# Side-chain swaps in a nanobody against a FAS1-like dehydratase domain

How can a binder cover an oily surface without stranding the charges scattered across it? This site, on a bacterial FAS1-like dehydratase domain-containing protein, mixes phenylalanines, leucines and methionine with acidic and basic residues. Burying nonpolar groups usually helps, while burying an unpartnered polar group costs energy.

Target sequence: MSDADVAAKPVGLFDRSTKGLALPTVSVEVERGRIRFFAKALGESDPIHSDIAAAHAAGYPDLPAPPSFFMAIEAMADEERARLGQPSLVALLKCDFRRLLHGDESYAYHGLVFAGDALQLDTRIIDFYEKKGGLMEFVTIESSVSHAERGTLITATRTLLHRLG

Starting nanobody: EVQLVESGGGQVETGGSLRLSCQASGSISLIFFMAWFRQRPGKEREFVATILSSNGATTYGSSVKGRFTISRDNAKSTVYLQMNSLKPEDTAVYYCYALLYFFSSWGQGTQVTVSS

The two are predicted to dock like this:
């Protein structure tokens, strides 16, 4: 074992015992107002995301959510976890918000989300790894959004990291 | 997590101006956008203004467009709401909101009262 191996590694902050942990499934209901707000915040001008008549004319049953709406779904699920007295993902991981950064993200879209949908969010902590000789520690998180009748709509893989040095 | 602390609320006469501030702290690099909402007496919470972290693009609710301006000071991690030409209908608790990767955060709210 080299001196660099012993001396260079700061102690990691993530709770690595959570590897493989699946958070309890959380149900959320998608509201028209949430879709309209999110589309407006992104500068999305297509009326299908805000005007019911435009959405119906385009053949949709209600307002379709724009791309990246997964972030809104995740935020709603986090609010619901708090309401139910369940721990948040960041609490389970023992995240230190002073050092926490968002890493990579990847999404696969299998179907559209519409206003009025009742959705389930499932999230699992997959793995932990380090970069920069242990100065950055990462956690990989997988999530899926599903509908009872239409199946899996979105799958997401994201990373969080602590800058340790 | 991100902590949001609002300030700048108070009482003002019709036609007056106020500037609200919202200082963000914590995992601010995770913020996707910040927004202001308000809750008028007896009404649901409603959208006021948004500013995107990536490019500073702004949007406004129809009832405030042209009168309110959202802006930011990145060095202070602070978002502002400049409220001009205030009307009694603008009386509300104003809330700062941040959407982040993985979660969201609300401020505690600040009261704005516009007297006739």
């Amino acid at each position: 074992m080299s001196d660099a191996d012993v001396a260079a590694k700061p102690v990691g902050l993530f709770d690595r015992s959570t590897k493989g942990l699946a958070l309890p499934t959380v149900s959320v209901e998608v509201e028209r107002g949430r879709i309209r707000f999110f589309a407006k915040a992104l500068g999305e001008s297509d009326p299908i995301h805000s005007d019911i008549a435009a959405a119906h004319a385009a053949g949709y049953p209600d307002l379709p959510a724009p791309p990246s709406f997964f972030m809104a779904i995740e935020a709603m699920a986090d609010e619901e976890r708090a309401r139910l007295g369940q721990p948040s993902l960041v609490a389970l991981l023992k995240c230190d918000f002073r050092r926490l950064l968002h890493g990579d993200e990847s999404y696969a879209y299998h179907g559209l989300v519409f206003a009025g949908d009742a959705l389930q969010l499932d999230t699992r902590i997959i793995d932990f790894y380090e970069k920069k000789g242990g100065l950055m520690e990462f956690v990989t998180i997988e999530s899926s959004v599903s509908h009872a009748e239409r199946g899996t709509l979105i799958t997401a893989t994201r990373t969080l990291l602590h800058r340790l040095g | 997590e991100v902590q949001l602390v609002e300030s700048g609320g108070g009482q003002v006469e019709t036609g007056g101006s106020l500037r609200l501030s919202c200082q963000a702290s914590g995992s601010i690099s995770l913020i996707f956008f910040m927004a202001w909402f308000r809750q008028r007496p007896g009404k649901e919470r409603e959208f006021v203004a948004t500013i995107l972290s990536s490019n500073g693009a702004t949007t406004y609710g129809s009832s405030v467009k042209g009168r309110f301006t959202i802006s930011r000071d990145n060095a202070k991690s602070t978002v502002y709401l400049q409220m001009n030409s205030l009307k009694p209908e603008d009386t509300a608790v104003y809330y700062c909101y941040a959407l982040l990767y993985f979660f969201s955060s609300w401020g505690q709210g600040t009261q704005v009262t516009v007297s006739s």

All structures and outcomes here are model predictions, and experiments might show something different. Numbering runs sequentially along each chain rather than by an antibody scheme. Every swap is in the binder, and each variant is compared with the parent sequence, the best design so far.

## F102L

Q: What happens when leucine replaces this CDR3 phenylalanine?

A: F102L brings a large predicted loss. In the parent sequence, F102 lies against target E74, L89, H102, I141, R158 and L160, and its backbone hydrogen-bonds to E74. The variant cannot be placed reliably, suggesting that hydrophobicity alone is not enough here.

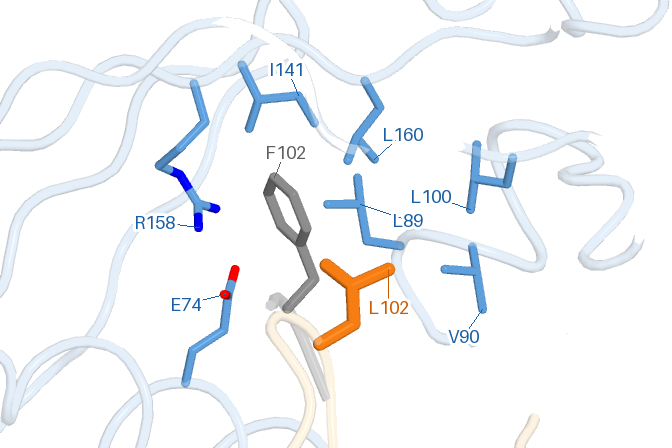
F102L near target E74, L89, I141 and L160, with the old side chain gray, the new one orange and target residues blue. In every panel, a dashed line is a polar contact in that particular model; the text counts only contacts that most of the models share.

## F102R

Q: How does arginine fare at the same position?

A: It scores far below the parent sequence, with no dependable binding geometry. Arginine could in principle pair with target E74, but would also bring positive charge toward target R158 and several nonpolar side chains.

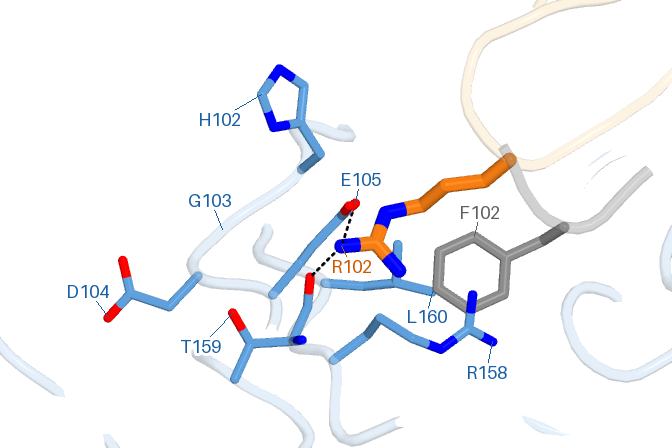
F102R with target H102, E105, R158 and L160.

## F33Y

Q: What does adding a hydroxyl to this CDR1 ring do?

A: F33Y is predicted to be damaging. F33 contacts target F37, F38 and A41, whereas tyrosine keeps only A41. The backbone hydrogen bond between binder S27 and target F97 also disappears. The hydroxyl may suit this nonpolar helix face poorly.

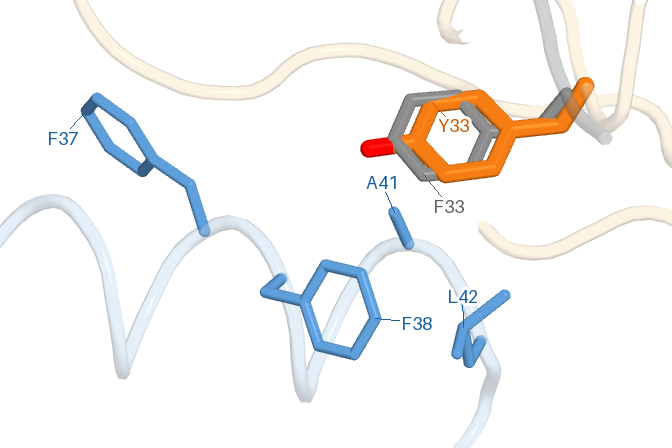
F33Y with target F37, F38, A41 and L42.

## F102I

Q: What about isoleucine at position 102?

A: F102I gives a large predicted loss, and the model cannot settle on a complex. Together with leucine and arginine, this suggests that the hollow around target L89, I141 and L160 favors a broad, flat ring.

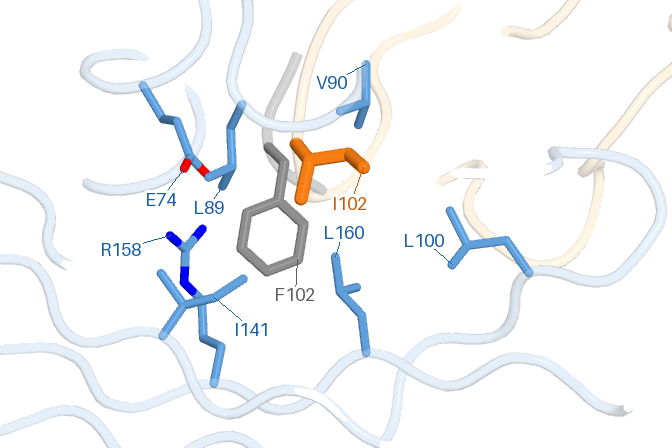
F102I with target E74, L89, I141, R158 and L160.

## F33H

Q: How does histidine compare with phenylalanine at position 33?

A: It is predicted to be severely damaging, leaving the binder's placement uncertain. Its polar ring probably makes a poor partner for target F37, F38 and A41.

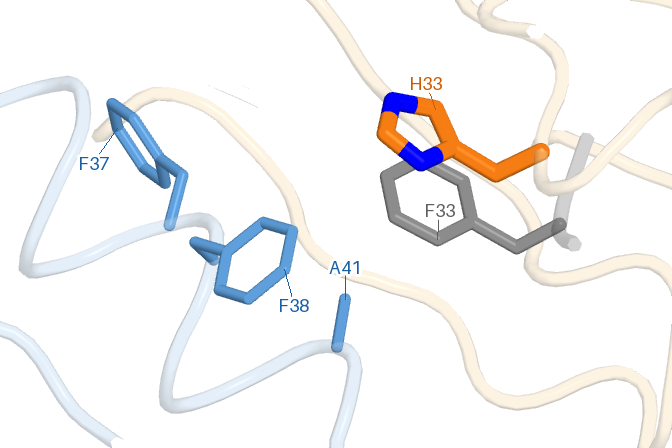
F33H with target F37, F38 and A41.

## L52M and S104G

Q: What follows from pairing these CDR2 and CDR3 swaps?

A: The pair scores below the parent sequence. M52 rests against target L42, which leucine only grazed. G104 gives up serine's hydrogen bond to target E79 and merely brushes target A75. Binder S27 loses its backbone bond to target F97, and binder F32 leaves target F38. This variant cannot apportion the loss between the swaps.

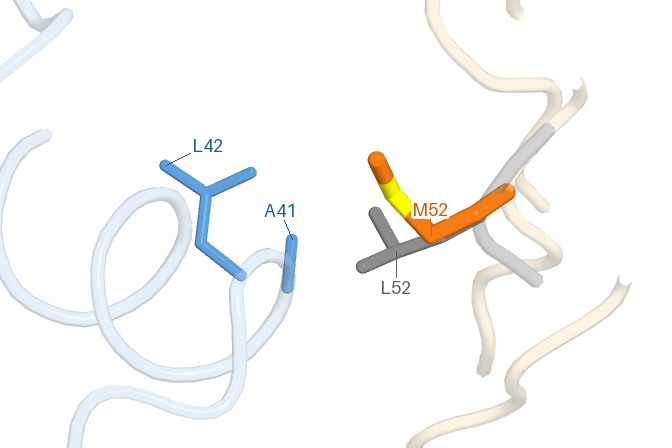
L52M with target A41 and L42.

## S27R and L99V

Q: What is the effect of arginine in CDR1 with valine in CDR3?

A: The result is a large predicted loss, without a trustworthy complex. In the parent sequence, S27 hydrogen-bonds to the backbone of target F97, and L99 contacts target F38 and M71. Arginine adds bulk and charge while valine shortens the reach, and either could be responsible.

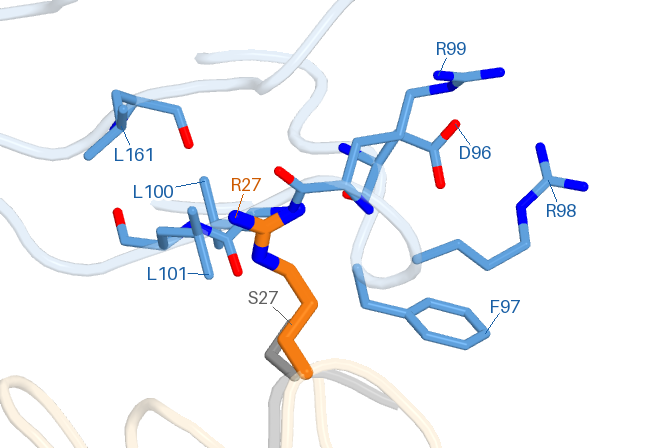
S27R, overlaid on the earlier design's pose, with target F97, R98 and R99.

## S27D

Q: And aspartate alone at position 27?

A: S27D scores far below the parent sequence and cannot be positioned with confidence. Serine's hydroxyl can donate a hydrogen bond, which a carboxylate cannot, so the link to the backbone of target F97 may suffer.

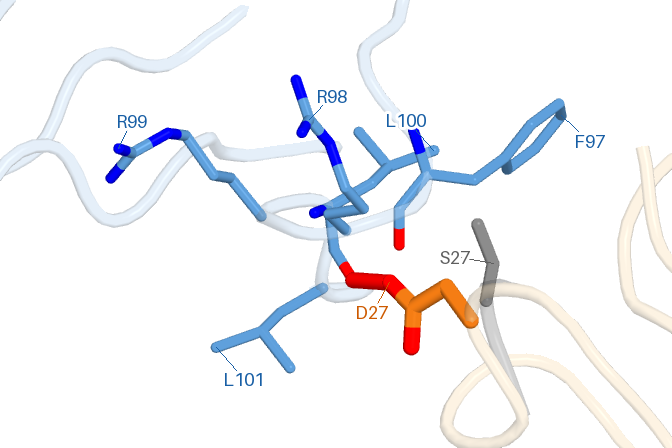
S27D with target F97, R98 and R99.

## F32M

Q: What happens with methionine at CDR1 position 32?

A: A large loss is predicted, and no convincing arrangement emerges. F32 sits against target F38, L42 and M71. A flexible, slimmer chain may fill that nonpolar space less well than a rigid ring.

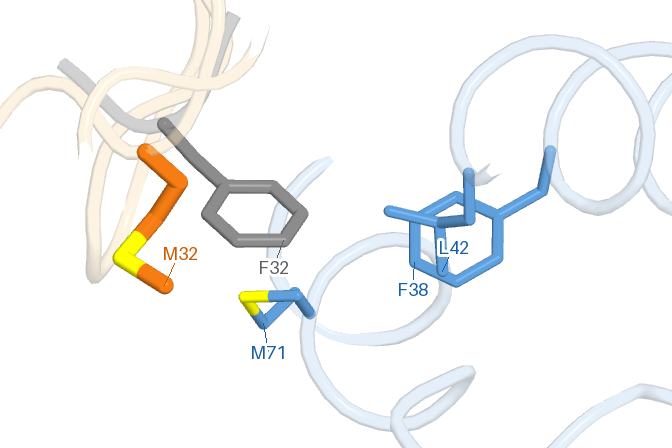
F32M with target F38, L42 and M71.

## S29L

Q: How does leucine fare in place of this CDR1 serine?

A: S29L is predicted to be damaging. Serine only skims target L100 and L101, while leucine makes firm contact with L101. However, the backbone bond from binder S27 to target F97 is lost, perhaps because the added bulk shifts the loop.

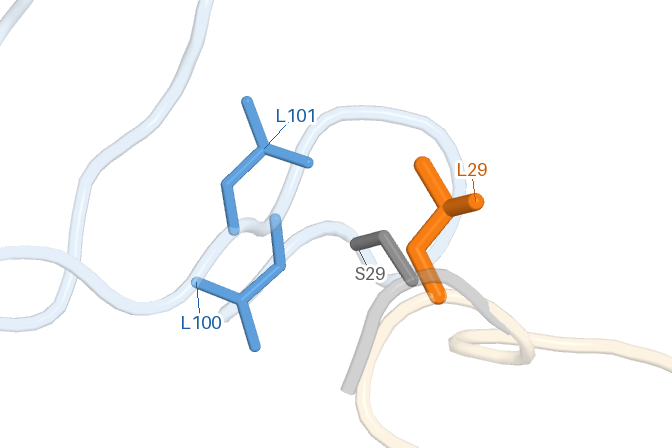
S29L with target L100 and L101.

## Y101V

Q: What does valine do in place of this CDR3 tyrosine?

A: It causes a large predicted loss, with the docking left unresolved. Y101 lies against target M71 and H102, and valine is probably too short to span them.

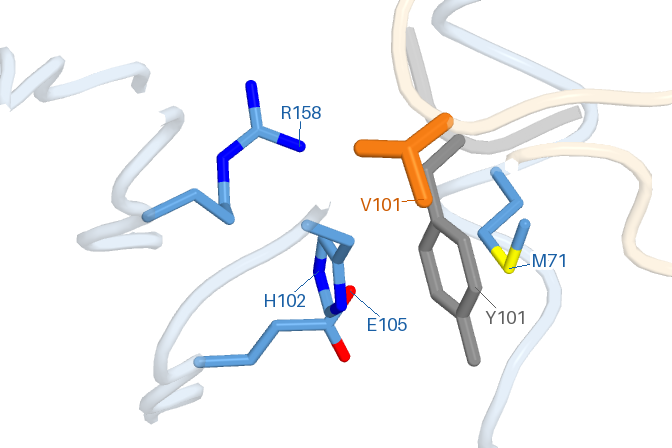
Y101V with target M71, H102, E105 and R158.

## Y101K

Q: What about lysine there?

A: Y101K also scores far below the parent sequence and yields no reliable complex. Lysine has length, but lacks the ring and hydroxyl that tyrosine presents near target M71 and H102, and its charge may be unwelcome.

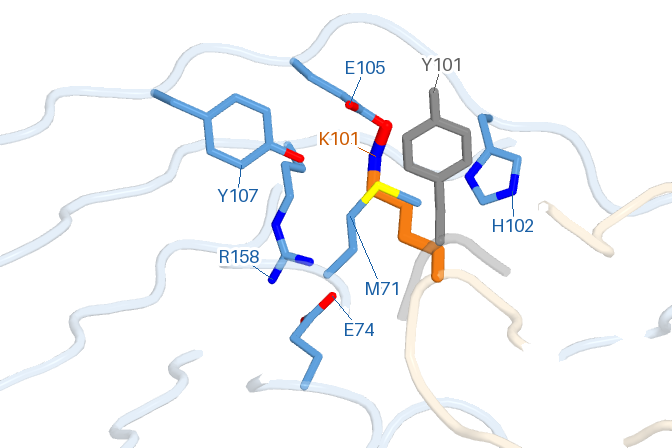
Y101K with target M71, E74, H102, E105 and R158.

## F33L and L100G

Q: What comes of leucine in CDR1 combined with glycine in CDR3?

A: The pair gives a predicted gain and becomes the parent sequence. L33 only grazes target F37 and A41. Binder L100 had no steady contact, and G100 just brushes target M71. Binder Y97 now meets target F37, and binder S104 meets target A75. Meanwhile, binder S27 loses its backbone bond to target F97, and binder F103 leaves target D78 and V90.

Smaller side chains may let the loops settle differently, but the contacts do not clearly explain the gain, and neither swap can be credited alone.

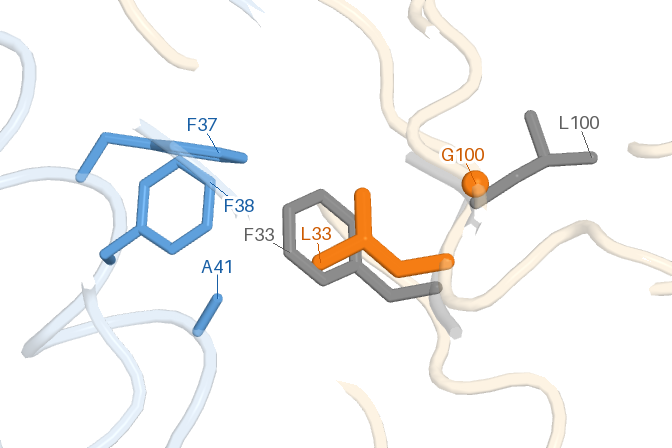
F33L and L100G, with target F37, F38 and A41.

## L99M

Q: How does methionine compare with leucine at CDR3 position 99?

A: L99M is predicted to be advantageous and is carried forward. Methionine keeps leucine's contacts with target F38 and M71 and adds target A72 and A75. Its longer, unbranched chain plausibly reaches farther along the helix.

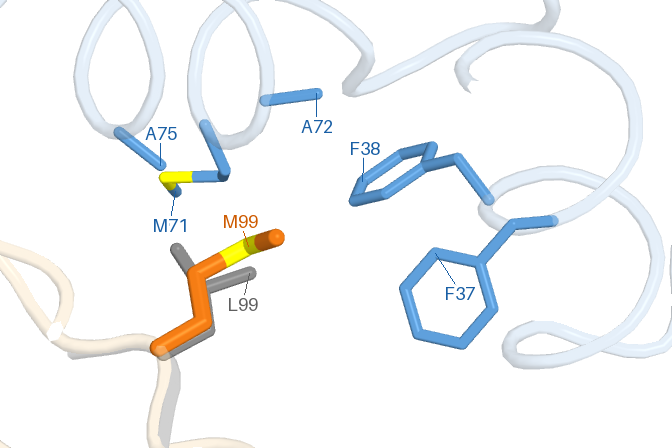
L99M with target F37, F38, M71, A72 and A75.

## S104G

Q: What does S104G do alone in the current parent sequence?

A: It scores above that sequence and is kept. Serine's contacts with target A75 and its hydrogen bond to target E79 go, while the backbone bond to target D78 stays. Binder Y97 now hydrogen-bonds to E79, and both Y97 and binder W106 lie against it. Removing the side chain may make room for them.

The earlier loss with this swap involved L52M and a different parent sequence, so either could account for the contrast.

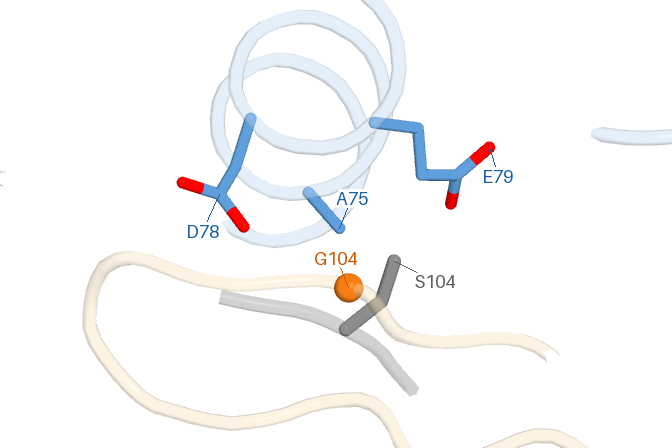
S104G with target A75, D78 and E79.

## G26S

Q: What happens when this CDR1 glycine becomes serine?

A: G26S brings a predicted loss. Both residues make only glancing contact with target F97. Binder V2 gains contact with that residue and binder M99 with target M71, while binder F103 loses a contact with target D78. These shifts do not clearly explain the result.

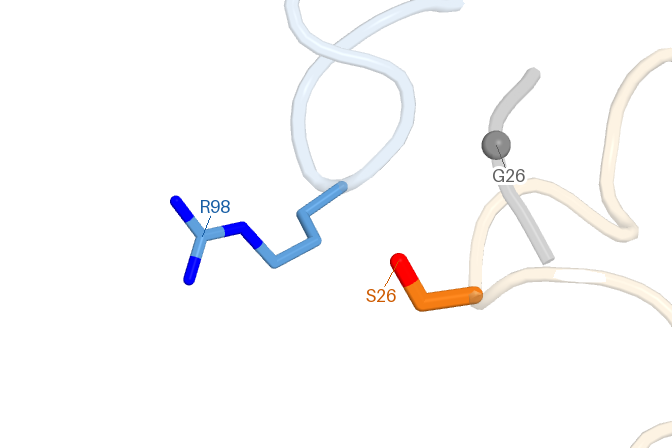
G26S near target R98, with the old binder overlaid on the new pose.

## L33K and Y101F

Q: How do lysine at position 33 and phenylalanine at position 101 fare together?

A: They are predicted to be severely damaging, and the binder's position becomes uncertain. In the parent sequence, L33 contacts target F37, and Y101 contacts target M71 and H102. Charge beside a nonpolar patch would echo the earlier position 33 losses, but the missing tyrosine hydroxyl could also matter.

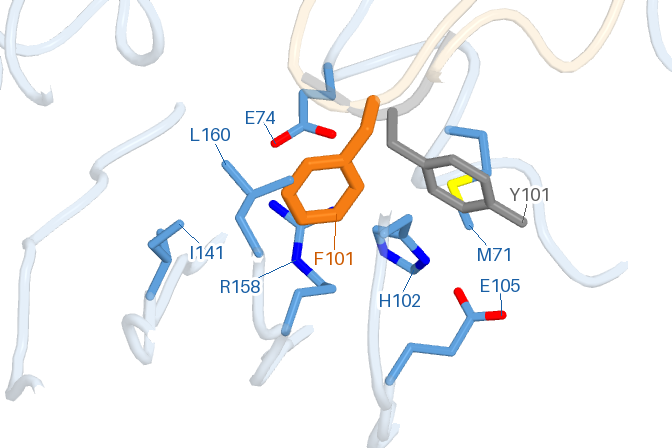
Y101F, overlaid on the earlier design's pose, with target M71, E74, H102 and E105.

## The resulting design

The best design carries F33L, L99M, L100G and S104G. It scores far above the starting nanobody, and its interface is predicted with confidence.

Final sequence: EVQLVESGGGQVETGGSLRLSCQASGSISLIFLMAWFRQRPGKEREFVATILSSNGATTYGSSVKGRFTISRDNAKSTVYLQMNSLKPEDTAVYYCYAMGYFFGSWGQGTQVTVSS

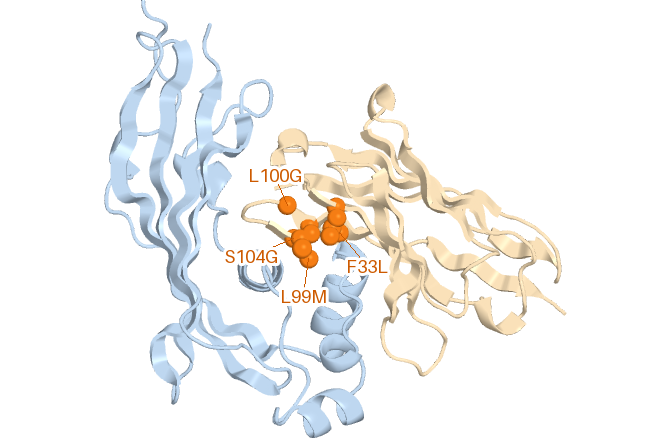
The final complex, with the target pale blue, the binder pale orange and the changed side chains as orange spheres.

## What this target wants from a binder

The predictions favor an aromatic core: binder F102 against target L89, I141, R158 and L160, binder Y101 against target M71 and H102, and binder F32 against target M71. Binder L30 and F47 extend the contact, though neither was varied.

The nonpolar helix surfaces appear to suit methionine at binder position 99 and a nonpolar residue at 33, where leucine was tested only alongside G100. At the acidic edge, the predictions favor glycine at 104, with binder Y97 and W106 engaging target E79. They also favor keeping binder G26, S27 and S29 as they are.

Swaps to avoid, on these predictions, are non-aromatic residues at binder positions 32, 101 and 102, polar ones at 33, and charged ones at 27. Extra contacts alone do not ensure a predicted gain, and a swap is best judged within the sequence that will carry it.